# Designing a minibinder against a DUF3168 domain-containing protein

A phenylalanine, flanked in a loop by a valine and an isoleucine, was the most distinctive residue of the site on this DUF3168 domain-containing protein from Alphaproteobacteria. Nearby strands carried a tyrosine and several charged side chains.

Target sequence: MSATVETGVWQALRARVATLPGFTINWPMEPFTPPSAGGKLLPFVECRHMPNRVNRVFIGSDAPQERPGILQITLCWPASEIGTGSGKTHPDVLIQRAGEIAAHFPTDHRMTFQGVSVRVERAPDVAQPYRDDAYWRAPVSVRYRCYA

Starting binder, 70 residues: HPSEEQRIQRAYAAAFLAYFRDRDDPAARRRLRRAARRYRRLLRRLGLDEGNPDARALFERYPEVFPDDQ

Nothing was measured in a laboratory: every structure was modelled, and every effect was judged by computation. Each candidate was made from the best design so far, called the working design, and compared with it. Mutations always refer to the binder.

1. F20P was predicted to bind worse. In the binder's first helix, Phe20 had rested against target Arg119 and Tyr147; with proline, the complex could not be modelled reliably. Proline lacks a backbone amide hydrogen and may have distorted the helix. The mutation was dropped.

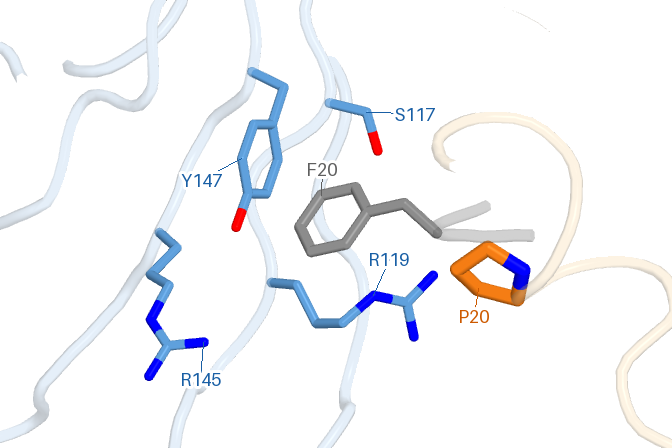
F20P near target Arg119 and Tyr147, with the old side chain gray, the new one orange and target residues blue. Throughout, dashed lines are the polar contacts of just the one model drawn; some don't hold up in repeat predictions, and the text doesn't count them.

2. For D54Y, predicted binding was unchanged. In the binder's third helix, the tyrosine lay against target Arg56 as the aspartate had. The larger ring found no new partner and was not kept.

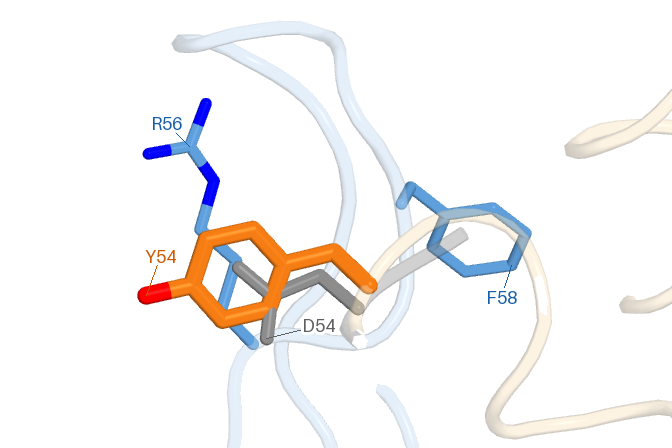
D54Y with target Arg56 and Phe58.

3. D54Q was predicted to be neutral. Glutamine also kept the contact with target Arg56, suggesting that neither charge nor a particular shape was needed here. Binder Asp54 stayed.

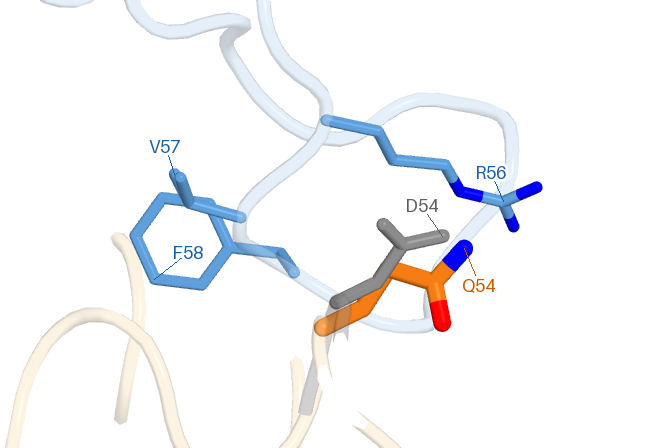
D54Q beside target Arg56, Val57 and Phe58.

4. Together, R23W and R61D had a negative predicted effect. Binder Arg23, in a loop, had formed a salt bridge with target Asp108, and binder Arg61, in the third helix, another with target Glu66. No dependable pose remained. Both positive charges were gone, and an aspartate might repel the target's glutamate, but the two effects could not be separated. Neither mutation was kept.

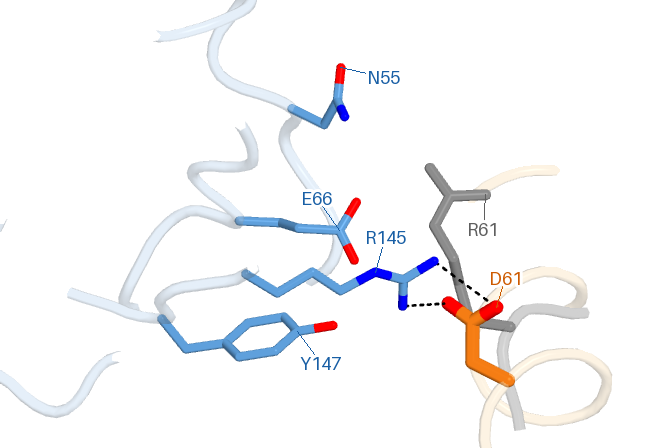
R61D near target Glu66, Arg145 and Tyr147.

5. L58I was predicted to boost binding. From the binder's third helix, leucine had touched target Val57, Phe58 and Tyr147, whereas isoleucine touched only the first two. Its branched shape may have suited the hydrophobic loop, though the contacts alone did not explain the gain. This became the working design.

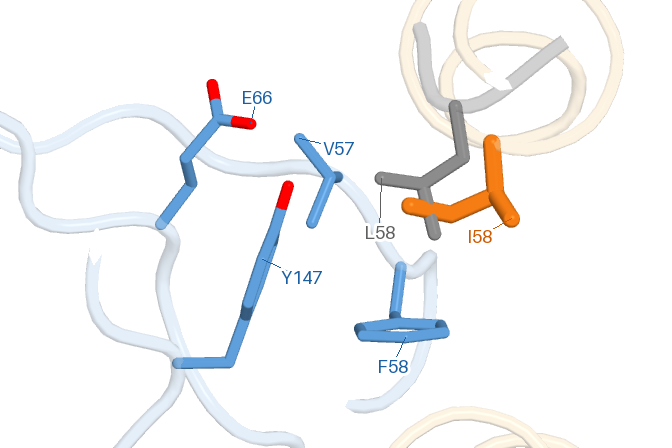
L58I among target Val57, Phe58 and Tyr147.

6. Predicted binding was reduced by Y12F with N52L. In the first helix, binder Phe12 still met target Phe58, while binder loop residue 52 lost its faint contact with target Ile59. Binder Tyr39 and Leu43 engaged Ile59 instead, and the third helix lost contacts with target Arg56 and Val57. The cost could not be assigned to either mutation, and both were discarded.

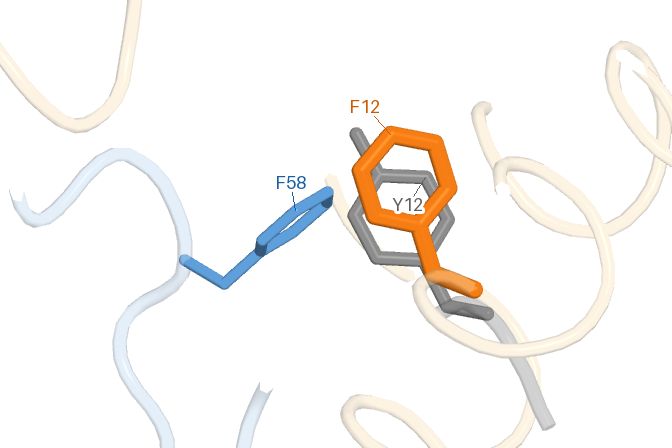
Y12F next to target Phe58.

7. F16L with D54E was predicted to bind far worse. Binder Phe16, in the first helix, had spanned target Phe58 and Tyr147, and binder Asp54 had paired with target Arg56. The variant could not be placed with confidence. Since position 54 had tolerated two less conservative changes, losing the ring at 16 was the likelier cause. The pair was rejected.

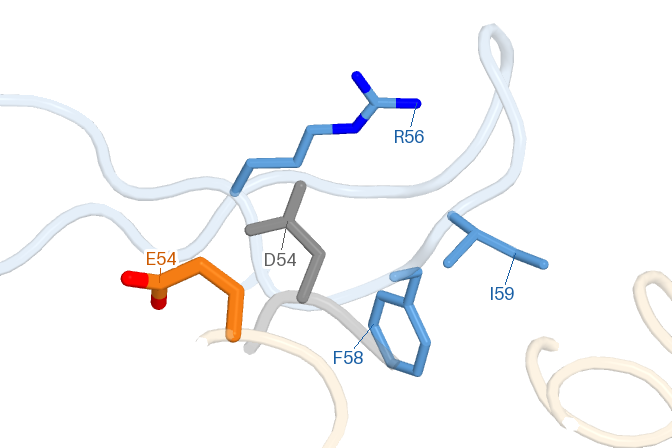
D54E overlaid on the working design's pose, near target Arg56, Phe58 and Ile59.

8. The predicted effect of R21E plus Y62W was strongly negative. Binder Arg21, at the end of the first helix, had made hydrogen bonds involving backbone atoms with target Arg110 and Arg119. Binder Tyr62, in a loop, had hydrogen-bonded to target Tyr147. No reliable complex emerged. Either the charge reversal or the replacement of a hydroxyl-bearing ring by a bulkier one could have been responsible, and neither was retained.

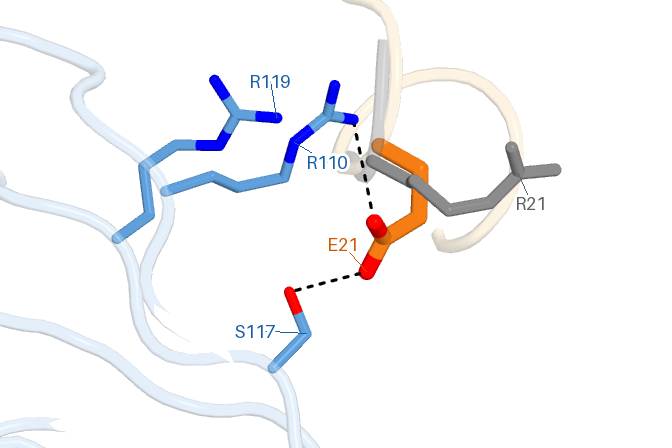
R21E with target Arg110, Ser117 and Arg119.

9. L17F and F20S were predicted to diminish binding sharply. In the first helix, binder Leu17 had fitted against target Pro64 and Tyr147, and binder Phe20 against target Arg119, Arg145 and Tyr147. The binding mode became uncertain. Crowding at 17 or lost surface at 20 might explain this, and the working design stood.

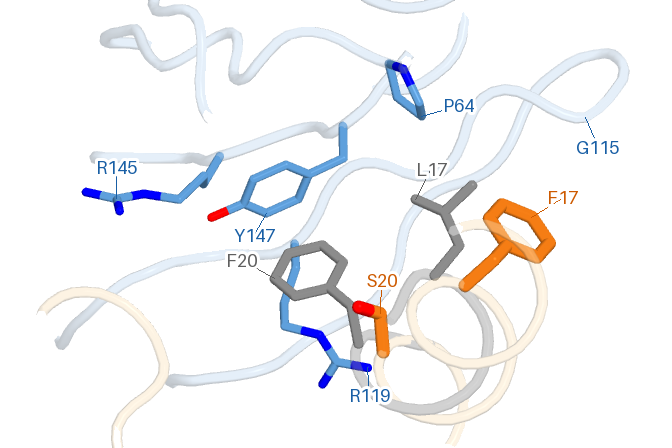
L17F and F20S overlaid on the working design's pose, near target Pro64, Arg119 and Tyr147.

10. Y12K was predicted to be highly deleterious. Binder Tyr12 had leaned on target Phe58, and lysine left no trustworthy pose. A flexible, charged side chain was probably a poor substitute for a flat ring against this nonpolar residue. It was not adopted.

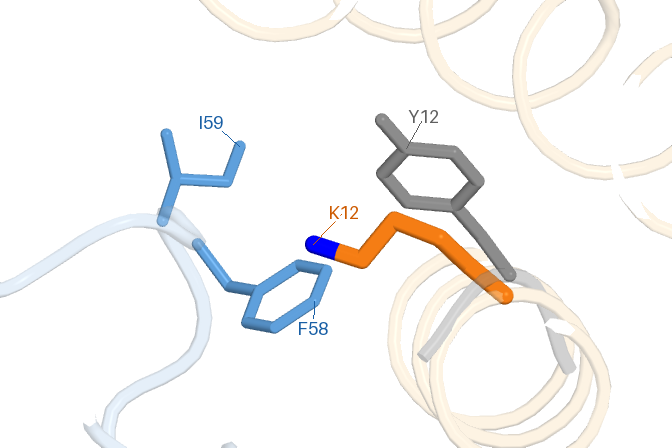
Y12K overlaid on the working design's pose, beside target Phe58 and Ile59.

11. A13V left predicted binding unchanged. In the first helix, valine touched target Phe58 and Pro64 just as alanine had, while binder Leu17 lost contact with target Tyr147. There seemed to be room for the extra methyl groups but no clear reward, so alanine remained.

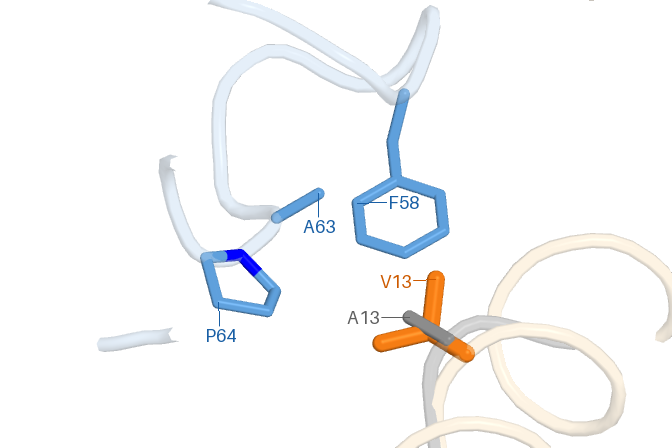
A13V near target Phe58, Ala63 and Pro64.

12. Y12H with I58F was predicted to bind far better. Binder His12 kept a ring against target Phe58, and the binder's new Phe58 reached target Tyr147 as well as target Val57 and Phe58. Binder Tyr39 gained a hydrogen bond to the backbone of target Ile59, binder Leu43 met that residue's side chain, and binder Asp54 shifted from target Arg56 to Asn55. Binder Ala13 and Ala57 each lost a contact with the target's loop.

The Ile59 contacts had also appeared in candidate 6, so they were unlikely to explain the gain alone. An aromatic ring linking the target's loop and strand was a plausible contributor, but neither mutation was tested separately. Both entered the working design.

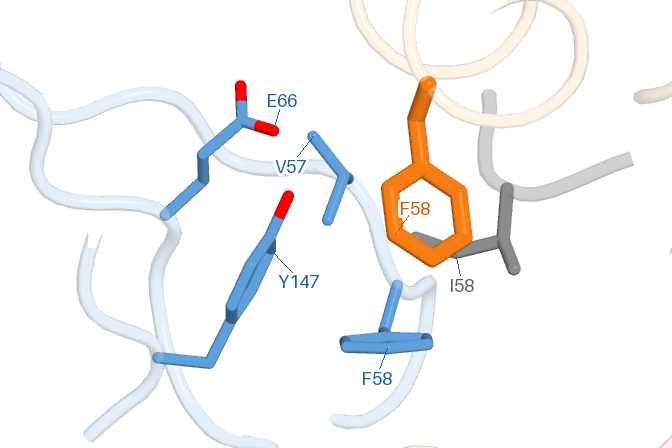
I58F among target Val57, Phe58 and Tyr147.

13. With R21A and R23E, predicted binding was greatly reduced. Binder Ala21 kept the backbone-mediated hydrogen bond to target Arg110. Binder residue 23 exchanged its salt bridge to target Asp108 for one to target Arg119, and binder Tyr62 switched its hydrogen bond from target Tyr147 to Arg145. The new pairings apparently did not make up for what was lost, and both arginines were retained.

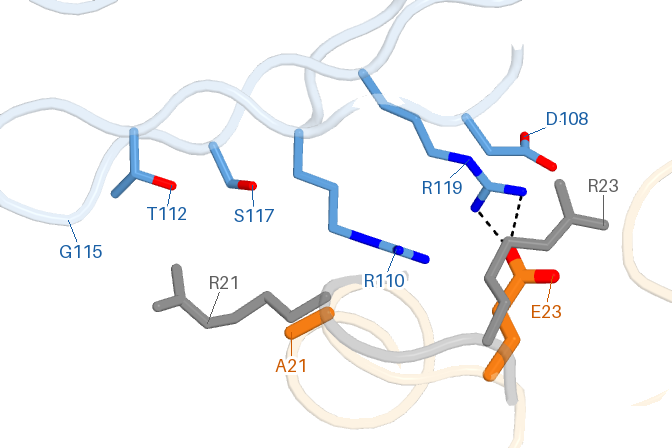
R21A and R23E near target Asp108, Arg110 and Arg119.

14. F16Y combined with R61K was predicted to bind much worse. Binder Phe16 had contacted target Phe58 and Tyr147, and binder Arg61 had paired with target Glu66 while lying against target Arg145. No convincing pose was found. A hydroxyl may have fitted badly into the hydrophobic contact, or lysine may have replaced arginine poorly. Both mutations were set aside.

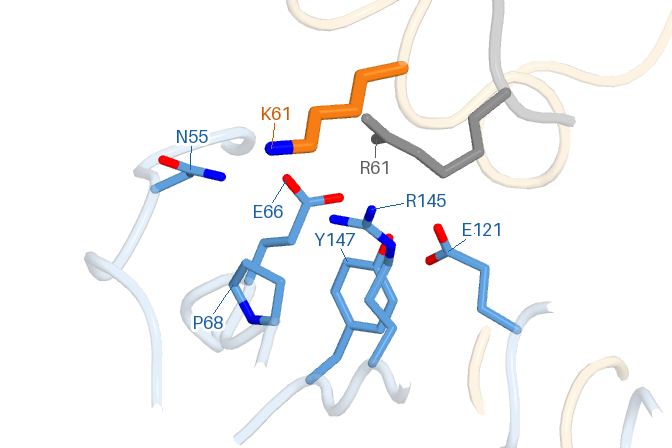
R61K overlaid on the working design's pose, near target Glu66, Arg145 and Tyr147.

15. A13V and F66Y were predicted to be beneficial. Binder Ala13 had by now been touching only target Pro64, and valine also reached target Phe58. Binder Gln9 gained a contact with target Ile59, while binder Leu17 lost one with target Tyr147. Binder loop residue 66 had no lasting contact in either form. Valine may have filled a gap left by the earlier changes, though an indirect effect of the tyrosine remained possible. Both were carried forward.

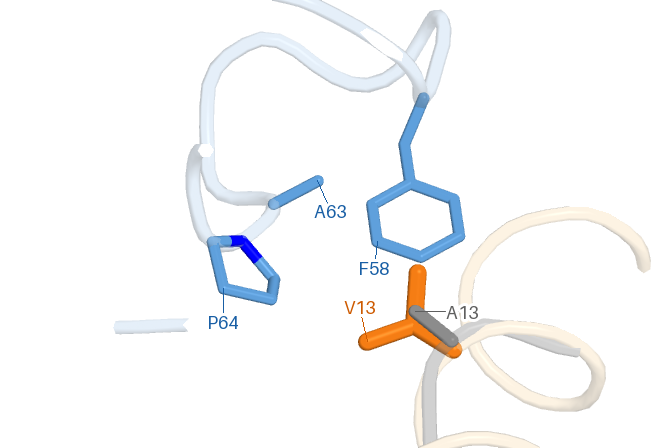
A13V beside target Phe58, Ala63 and Pro64.

16. L43W had a large negative predicted effect. From the binder's second helix, tryptophan touched target Ile59 as leucine had. The contacts did not show why it fared so poorly, though its bulk may have strained the fit. Leucine stayed.

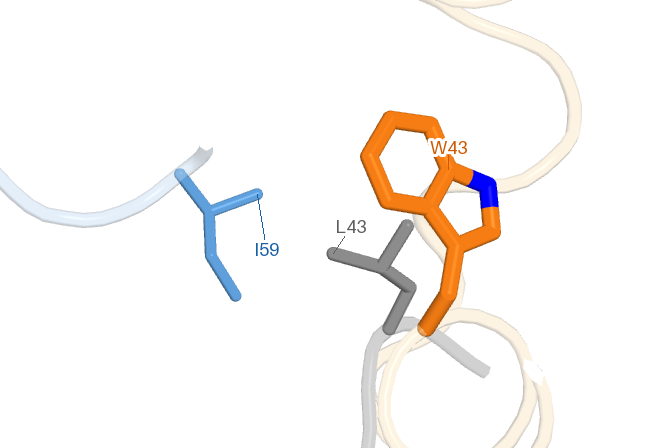
L43W next to target Ile59.

17. V13A with F20N was predicted to be neutral. Binder Ala13 no longer reached target Phe58. Binder Asn20 kept the backbone-mediated hydrogen bond to target Arg119 but lost the ring's packing against target Arg119 and Tyr147. Binder Leu17 regained contact with that tyrosine, and binder Ala55 met target Val57, perhaps compensating. A ring at 20 thus appeared dispensable in this setting, but the working design was unchanged.

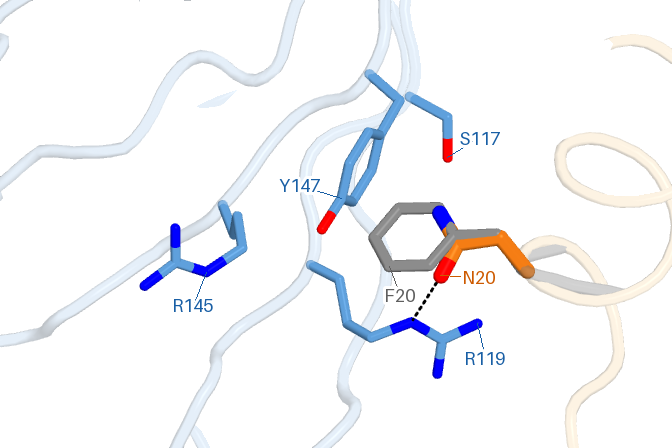
F20N near target Arg119, Arg145 and Tyr147.

18. D22E plus R61K was predicted to diminish binding. Binder loop residue 22, which had only grazed target Arg119, formed a salt bridge with target Arg110. Binder Lys61 preserved the arginine's contacts with target Glu66 and Arg145. Binder Tyr62 gained a hydrogen bond to target Arg145, and binder Gln9 lost one to target Asp62. These changes gave no clear reason for the decline. The surviving pose did hint that F16Y, rather than R61K, had unsettled candidate 14. Neither mutation was kept.

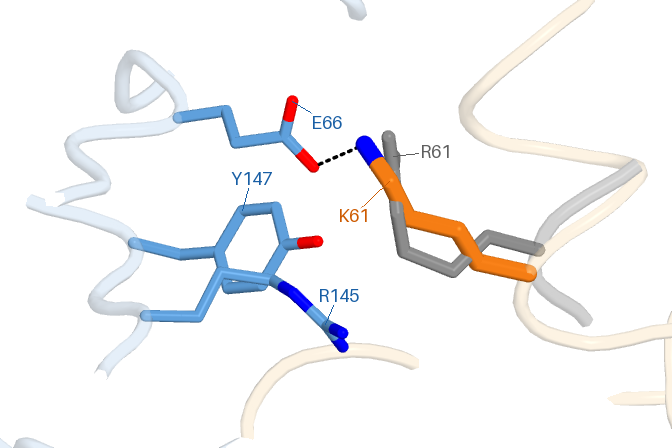
R61K with target Glu66, Arg145 and Tyr147.

19. R23H with F58Y was predicted to be strongly deleterious. Binder His23 lay against target Arg119, where arginine had only brushed it and target Asp108. Binder Tyr58 kept the contacts with target Val57, Phe58 and Tyr147. Burying a hydroxyl there may have been costly, but the loss of the arginine could not be ruled out. Both were dropped.

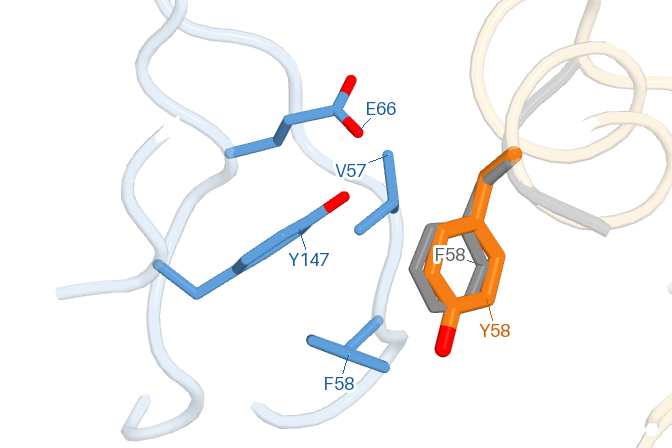
F58Y among target Val57, Phe58 and Tyr147.

The best design overall was candidate 15, which differed from the start by Y12H, A13V, L58F and F66Y. It was predicted to bind far better than the starting binder, with a confidently modelled interface.

Final sequence: HPSEEQRIQRAHVAAFLAYFRDRDDPAARRRLRRAARRYRRLLRRLGLDEGNPDARAFFERYPEVYPDDQ

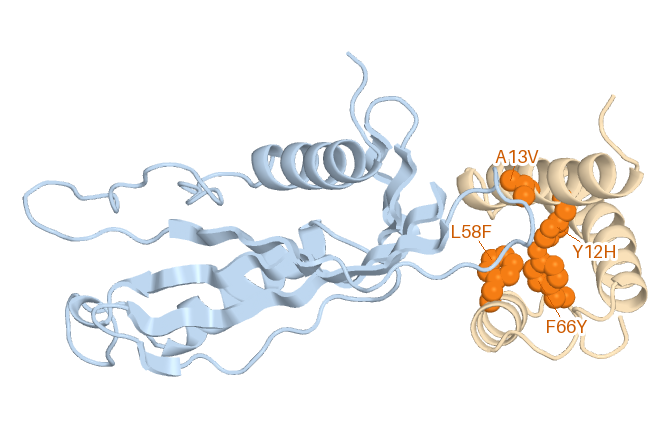
The final complex, with the target pale blue, the binder pale orange and side chains that differ from the start as orange spheres.

The predictions favored a binder that surrounded target Phe58 and reached across to target Tyr147. Phenylalanines at binder positions 16 and 58 touched both, supported by a ring at 12, histidine in the best design, and a small hydrophobic residue at 13. Binder Leu17 covered target Pro64, while binder Tyr39 and Leu43 held target Ile59. Around this core, the favored arrangement had binder Arg61 paired with target Glu66, binder Tyr62 hydrogen-bonded to target Tyr147, and arginines retained at binder positions 21 and 23. Binder position 54 tolerated tyrosine and glutamine in the starting design, and position 20 later accepted asparagine alongside V13A.

The clearest things to avoid in the binder, each predicted to be harmful alone, were lysine at 12, proline at 20 and tryptophan at 43. The predictions also argued against leucine at 16, added hydroxyls at 16 or 58, and replacing Arg61, although those changes were only tested in pairs. Variants that formed new salt bridges at the rim were predicted to bind worse, whereas every predicted gain included a change in the packing against target Phe58.